# Designing a minibinder against RadC

The target is the DNA repair protein RadC from Lachnoclostridium phytofermentans.

Target sequence: MKINVYNTMLNEETRHNELKIEKSIICEDNNKLESPSEIQKLMKEQFQIHKKAEEYVYLVSLDMKCNPLGIFELSHGTVNSSLIMPREIFIRALLSGAVGIIIVHNHPSSDITPSKQDLLVTEKIAQAGNMIGVELLDHIIIGGNEYCSLKEMGVL

Starting binder sequence: GSRSRAERARYRLNILEKKLDRFEDAMDDPEKRDKAREIAEEIKKFADDNKEYFTLVVRVVPDS

Structure prediction before any mutation:
Amino acid sequence: MKINVYNTMLNEETRHNELKIEKSIICEDNNKLESPSEIQKLMKEQFQIHKKAEEYVYLVSLDMKCNPLGIFELSHGTVNSSLIMPREIFIRALLSGAVGIIIVHNHPSSDITPSKQDLLVTEKIAQAGNMIGVELLDHIIIGGNEYCSLKEMGVL
Amino acid sequence: GSRSRAERARYRLNILEKKLDRFEDAMDDPEKRDKAREIAEEIKKFADDNKEYFTLVVRVVPDS
Repeated sequence: MKINVYNTMLNEETRHNELKIEKSIICEDNNKLESPSEIQKLMKEQFQIHKKAEEYVYLVSLDMKCNPLGIFELSHGTVNSSLIMPREIFIRALLSGAVGIIIVHNHPSSDITPSKQDLLVTEKIAQAGNMIGVELLDHIIIGGNEYCSLKEMGVL
Repeated sequence: GSRSRAERARYRLNILEKKLDRFEDAMDDPEKRDKAREIAEEIKKFADDNKEYFTLVVRVVPDS
């Protein structure tokens, strides 16, 4: 199974941002990324997300069989951690043809407790997704060797 | 030409972005929930109708 990893780049000719494949990940075909532990394993192995010194936010887009369509870096750094917005998420989801999405981010502190902002953004994206037809399947917070799944917590 | 298709694809992406902005504004107002649902249906249909153009926006970066 091949999963494209996308980043946003300025196209100097058009002066518009466009999605660009940064790399491709080769996974076993039976790895459908249906569980938080499978997502954590992928993000640790391929992105070392648990070792990042800053907060990184990724979007995983999925088809109706939970096959990954793409992985997108939404943001990194500490400025305006509220940059998780419906516009940025659903542009990428719709461009990739997703029917489901997973949001993944790390806490550099290794404290996997969801912040109030994490809970608020999760609710907003879930509501928007239900209307657009792109379901927020989970929001996963990674810290060290642990994770918190907001779906397992009953938030989703 | 392929540049002309790319320009038309970018134009359609701009429309989608504007529809998403309108959708988000409606979502922030509890009295506009029905409007938000209308815009969401517009977004879903527009994205489905224009899938061929959106694949042109996503580009493969050559190995360097």

All structures and binding outcomes here are computed predictions, not measurements.

## Arg3Phe, Arg10Pro, Asp21Lys, Phe23His

Problem: What do these four binder edits do to binding?

Solution: They greatly weaken predicted binding, leaving no reliable placement on the target. In the parent, the best design so far, Arg10 hydrogen-bonds to target His16, Asp21 pairs with target Arg87, and Phe23 covers target Ala128, Met131 and Ile132. Proline may disrupt the binder's first helix and lysine may repel that arginine, but neither is tested alone.

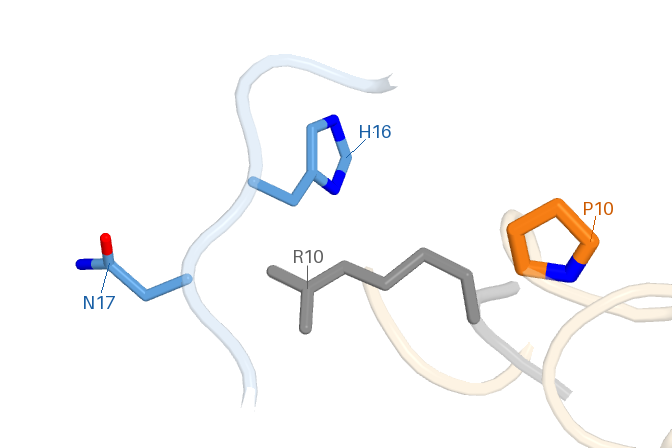
Arg10Pro near target His16 and Asn17, overlaid on the parent's pose, with the old side chain gray, the new one orange and target residues blue. Here and below, any dashes link polar atoms that lie close in one sampled model; the discussion ignores those that don't recur across predictions.

## Asp21Phe, Ala40Asp, Phe54Tyr, Val61Glu

Problem: Should I expect this set to boost binding?

Solution: No, expect a steep decline, with no dependable model of the complex. Asp21Phe removes a salt bridge, and the other edits add polarity at nonpolar contacts: Ala40 with target Met131 and Ile132, Phe54 with target Leu95, and Val61 with the side chain of target Lys20. Any could contribute.

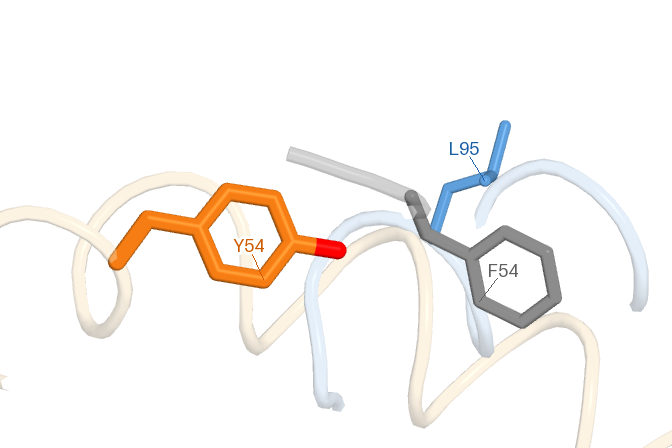
Phe54Tyr near target Leu95, overlaid on the parent's pose.

## Lys44Gln

Problem: Does Lys44Gln weaken the interaction between binder and target?

Solution: Yes, it weakens the predicted interaction severely. Lys44, in the binder's second helix, only grazes target Ile132, and glutamine grazes that residue and target Gly133. These faint contacts do not explain the loss.

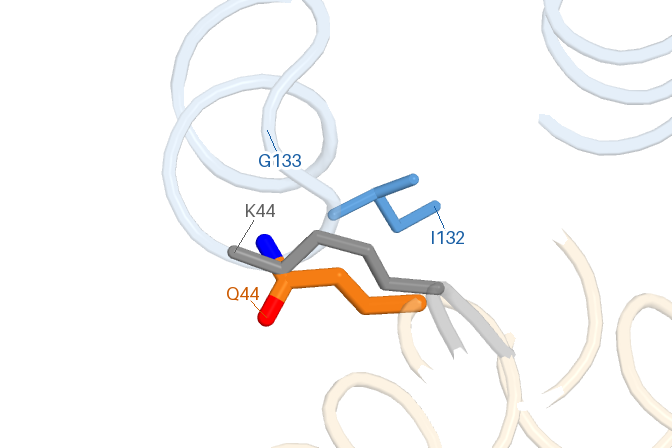
Lys44Gln beside target Ile132 and Gly133.

## Ala40Glu

Problem: Is the Ala40Glu variant better, worse or the same as the parent?

Solution: Far worse in prediction, and its position on the target becomes uncertain. Ala40, in the second helix, rests against target Met131 and Ile132. A longer, charged side chain probably fits poorly against this hydrophobic patch.

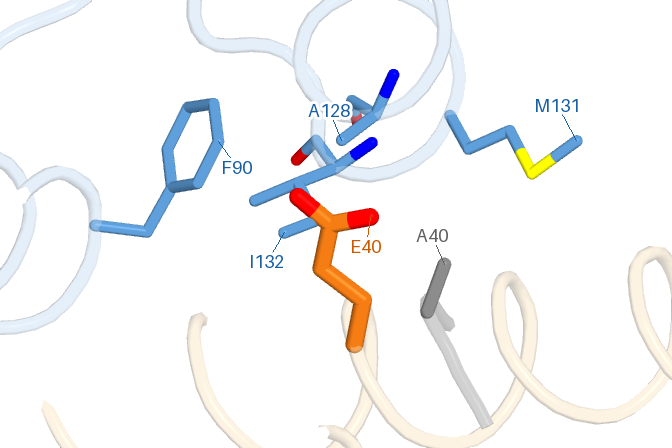
Ala40Glu near target Phe90, Ala128, Met131 and Ile132, overlaid on the parent's pose.

## Val58Leu

Problem: Would you expect Val58Leu to loosen the binder's hold?

Solution: No, it tightens the predicted hold. Near the end of the second helix, Val58 touches target Tyr6 and Leu19. Leucine keeps the tyrosine contact and trades the other for target Leu95 and Ser96, while binder Val57 also reaches target Leu95. The longer side chain seems to bridge the target's strand and helix better. This variant becomes the parent.

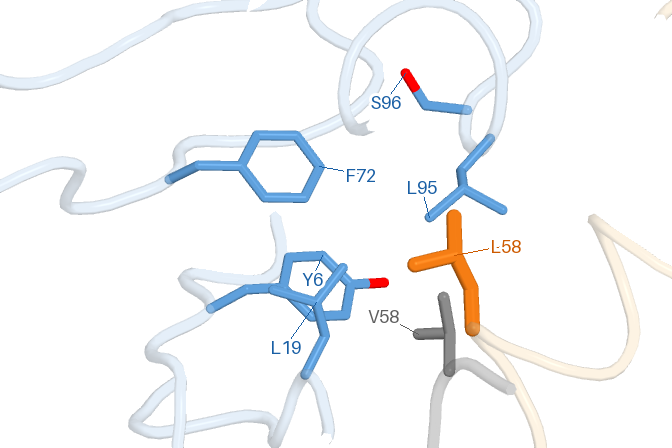
Val58Leu among target Tyr6, Leu19, Phe72, Leu95 and Ser96.

## Glu24Gln, Ile43Glu, Phe54Tyr, Asp63Ser

Problem: Is binding gained or reduced with these edits?

Solution: Sharply reduced in the prediction, which yields no trustworthy binding mode. Glu24Gln removes the charge that pairs with target Lys124, and Ile43Glu puts one near hydrophobic target Leu94 and Ile132. Phe54Tyr adds a hydroxyl by target Leu95, while binder Asp63 has no steady partner to lose. The cause cannot be singled out.

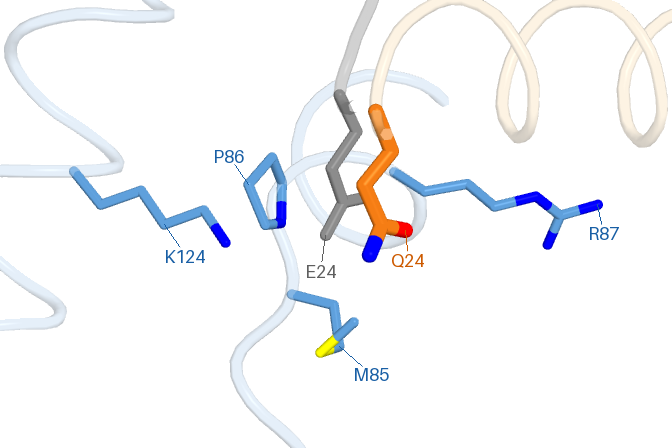
Glu24Gln near target Met85, Pro86, Arg87 and Lys124, overlaid on the parent's pose.

## Val61Ile

Problem: What does Val61Ile do to binding?

Solution: Nothing notable; predicted binding holds steady. Val61, in the binder's tail, merely brushes target Ile21, and isoleucine makes no lasting contact, so little seems at stake. The parent keeps valine.

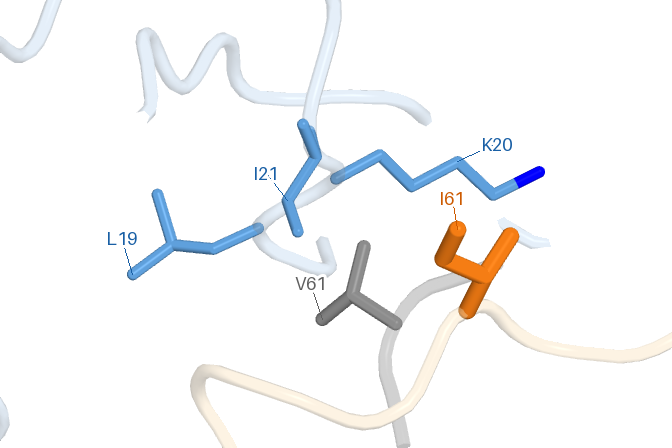
Val61Ile near target Leu19, Lys20 and Ile21.

## Leu16Arg, Ala40Asp, Pro62Glu

Problem: Should I expect these edits to boost binding?

Solution: No, expect a large decline, with no credible docking. Leu16 lies against target Ile91 and Leu94, and Ala40 against target Met131 and Ile132, so two nonpolar contacts receive charges. That is a likelier cause than replacing binder Pro62, which makes no steady contact.

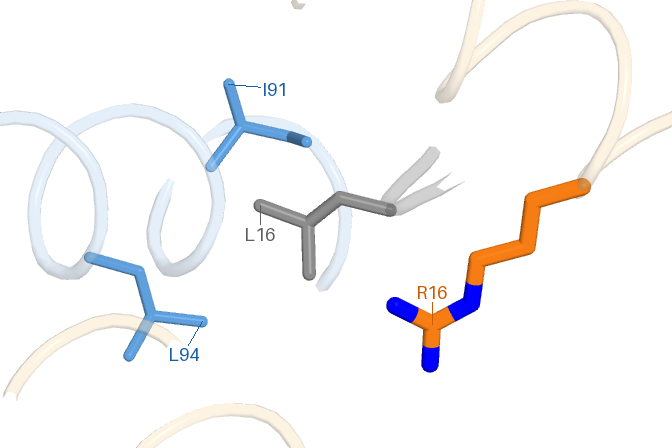
Leu16Arg near target Ile91 and Leu94, overlaid on the parent's pose.

## Leu20Phe, Phe23Leu, Phe54Tyr, Val61Leu

Problem: Does this combination weaken the interaction?

Solution: Yes, the modelled interaction weakens. Phe20 retains leucine's contacts with target Phe90 and Ile91 and adds target Arg87, Leu94 and Ile132, but Leu23 loses target Ala128 and Met131. Binder positions 54 and 61 keep their partners, while Leu13, Leu16 and Ala40 each lose one. Moving the ring along the first helix may unsettle the surrounding fit.

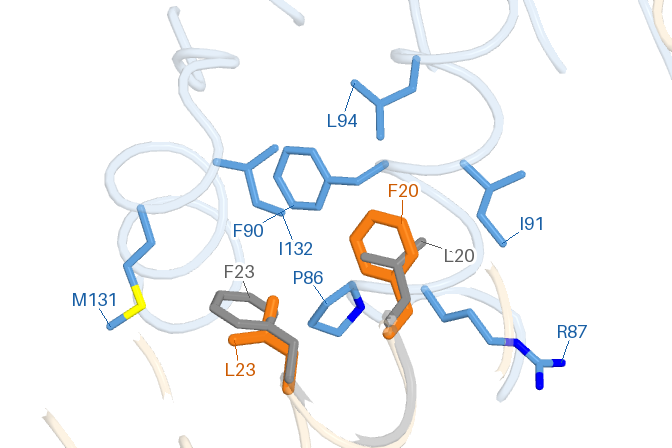
Leu20Phe and Phe23Leu near target Pro86, Arg87, Phe90, Ile91, Leu94, Met131 and Ile132.

## Glu17Asp, Met27Phe, Lys44Arg, Ser64Gln

Problem: Is this variant better, worse or the same as the parent?

Solution: Much worse by prediction, with no well-defined complex. In the parent, Glu17 pairs with target Arg87, Met27 lies along target Gln127, Ala128 and Met131, and Lys44 meets target Ile132; binder Ser64 has no regular partner. The edits largely preserve chemical character, and the contacts leave the result unexplained.

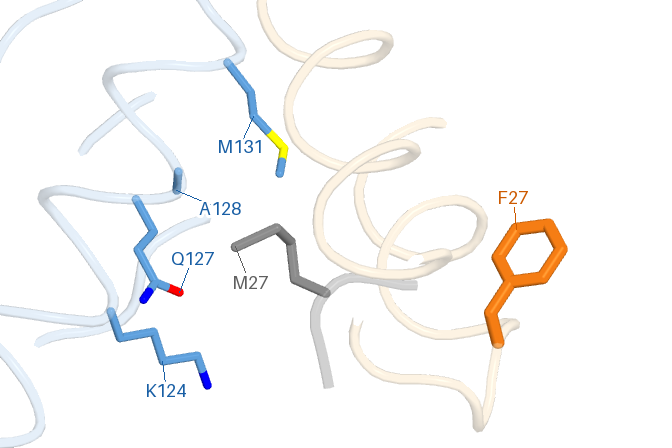
Met27Phe near target Lys124, Gln127, Ala128 and Met131, overlaid on the parent's pose.

## Leu13Ala, Asp21Ala, Glu24Gln

Problem: Would you expect these edits to loosen the binder's hold?

Solution: No, the computed hold tightens. Ala13 retreats from target Ile91 and Leu95, and the salt bridges from binder positions 21 and 24 to target Arg87 and Lys124 disappear. However, Gln24 now lies against target Met85, Pro86 and Arg87, hydrogen-bonding to the arginine's backbone, and binder Leu20 gains target Leu94. This closer fit may outweigh the lost charge pairs. All three edits pass into the new parent.

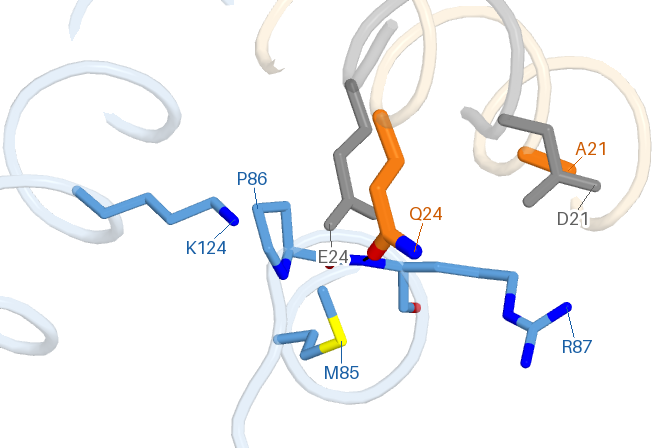
Glu24Gln and Asp21Ala near target Met85, Pro86, Arg87 and Lys124.

## Ala6Leu, Glu17Asp, Met27Phe, Asp28Phe

Problem: Is binding gained or reduced with this set?

Solution: Gained, according to the prediction. Phe27 keeps methionine's partners and adds target Pro86 and Lys124. Phe28 exchanges a salt bridge with that lysine for nonpolar contact with it and with target Met85 and Pro86. Asp17 forms a salt bridge to target Arg87, which Glu17 only skims in the parent, and binder Leu6 makes no steady contact.

The rings plausibly help by covering more nonpolar surface, though no edit is isolated. Glu17Asp and Met27Phe also appear in an earlier losing variant, so context matters. All four edits carry forward.

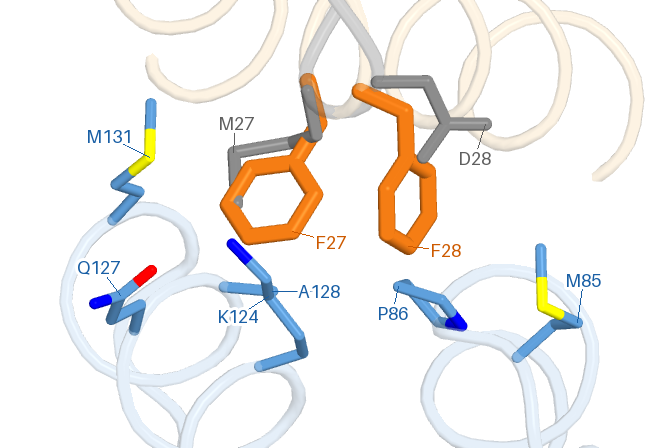
Met27Phe and Asp28Phe against target Met85, Pro86, Lys124, Gln127, Ala128 and Met131.

## Leu16Met, Ala21Glu, Gln24Tyr

Problem: What do these edits do to binding?

Solution: They weaken predicted binding greatly. Met16 and Glu21 keep the parent's contacts. Tyr24 reaches target Phe90 and Ala128 but gives up target Met85 and the hydrogen bond to target Arg87. Binder Phe27 also loses target Pro86 and Lys124, suggesting that tyrosine crowds its neighbor.

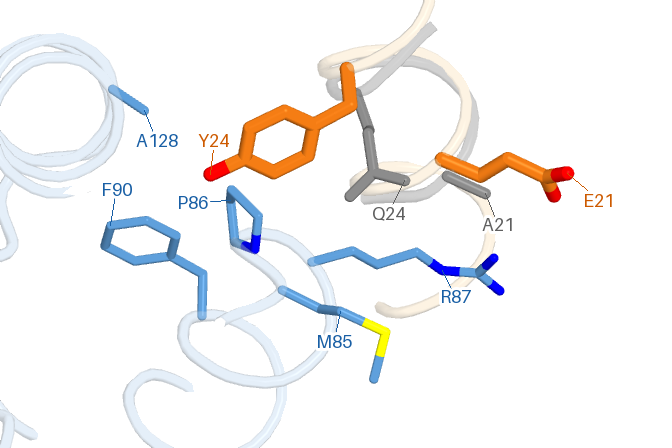
Gln24Tyr and Ala21Glu near target Met85, Pro86, Arg87, Phe90 and Ala128.

## Phe23Ile, Phe28Arg, Arg37Tyr

Problem: Should I expect this trio to boost binding?

Solution: No, expect a major decline. Ile23 retains only target Ile132, and Arg28 loses all of phenylalanine's contacts, perhaps repelled by target Lys124. Tyr37 still meets target Met131, so the two missing rings are the likelier cause.

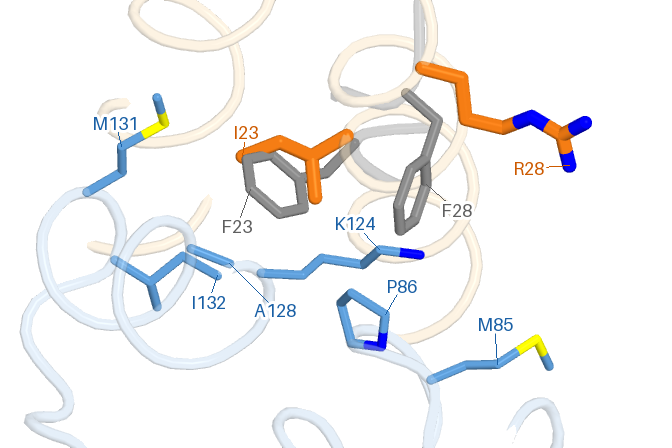
Phe23Ile and Phe28Arg near target Met85, Pro86, Lys124, Ala128, Met131 and Ile132.

## Asp17Trp, Phe23Val, Gln24Leu

Problem: Do these edits weaken the interaction?

Solution: Yes, the predicted interaction is far weaker. Trp17 trades the salt bridge for a backbone hydrogen bond to target Arg87 and contact with target Arg87, Glu88 and Ile91. Val23 reaches only target Ile132, Leu24 lacks glutamine's hydrogen bond, and binder Phe27 loses target Pro86 and Lys124. The new contacts apparently cannot offset these losses.

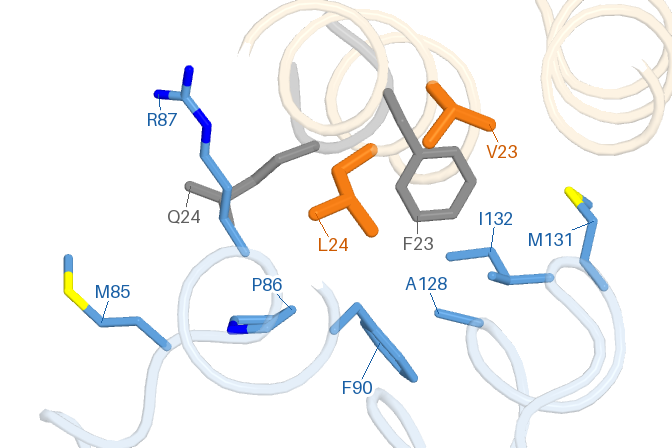
Gln24Leu and Phe23Val near target Met85, Pro86, Arg87, Phe90, Ala128, Met131 and Ile132.

## Gln24Glu, Phe27Met, Ala40Met

Problem: Is this variant better, worse or the same as the parent?

Solution: Far worse, as modelled. Glu24 preserves glutamine's contacts, including the hydrogen bond, but Met27 loses target Lys124, Gln127 and Met131. Met40 adds target Ile132, while binder Arg37 loses target Met131. Reduced coverage of this target helix may be responsible, though the new charge could also matter.

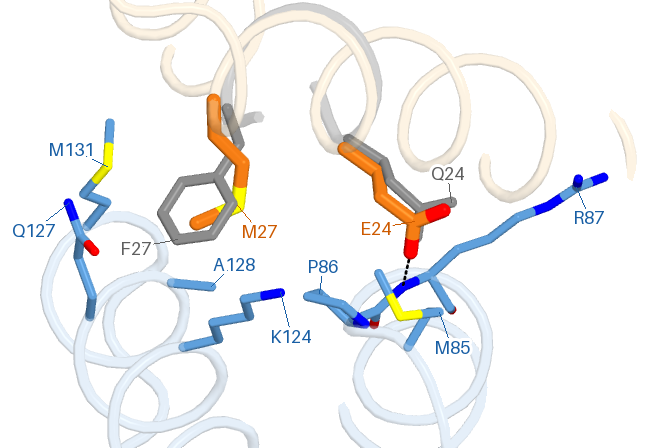
Phe27Met and Gln24Glu near target Met85, Pro86, Arg87, Lys124, Gln127, Ala128 and Met131.

## What the target wants

The best design carries Ala6Leu, Leu13Ala, Glu17Asp, Asp21Ala, Glu24Gln, Met27Phe, Asp28Phe and Val58Leu. Its predicted binding is far better than the start's, and its interface is modelled with confidence.

Final binder sequence: GSRSRLERARYRANILDKKLARFQDAFFDPEKRDKAREIAEEIKKFADDNKEYFTLVLRVVPDS

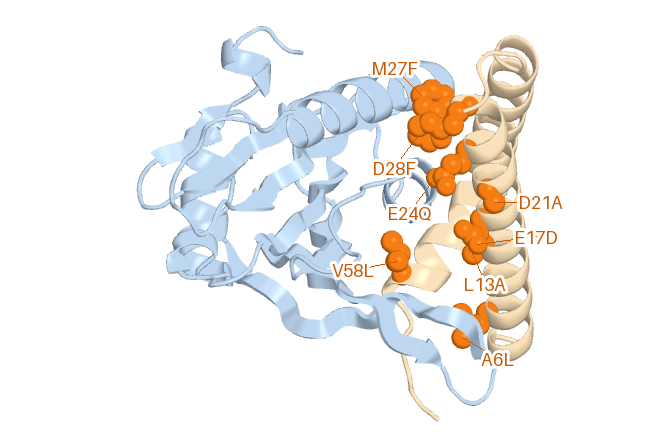
The final complex, with the target pale blue, the binder pale orange and side chains that differ from the start as orange spheres.

The predictions favor broad hydrophobic coverage from the binder's first helix. Leu16 and Leu20 together cover target Phe90, Ile91 and Leu94, while phenylalanines at binder positions 23, 27 and 28 span target Met85, Pro86 and the helix from Lys124 to Ile132. Binder Asp17 and Gln24 supply polar anchors to the side chain and backbone of target Arg87. Most of these preferences are inferred from combined edits.

In the second helix, single edits support Leu58 by target Tyr6 and Leu95, a small uncharged Ala40 by target Met131, and Lys44 over glutamine. Binder Phe54 also covers target Leu95.

The predictions argue against charges at binder position 40 and, less directly, at 16. They also disfavor smaller aliphatic residues at 23 and tyrosine or leucine at 24, although these are never tested alone.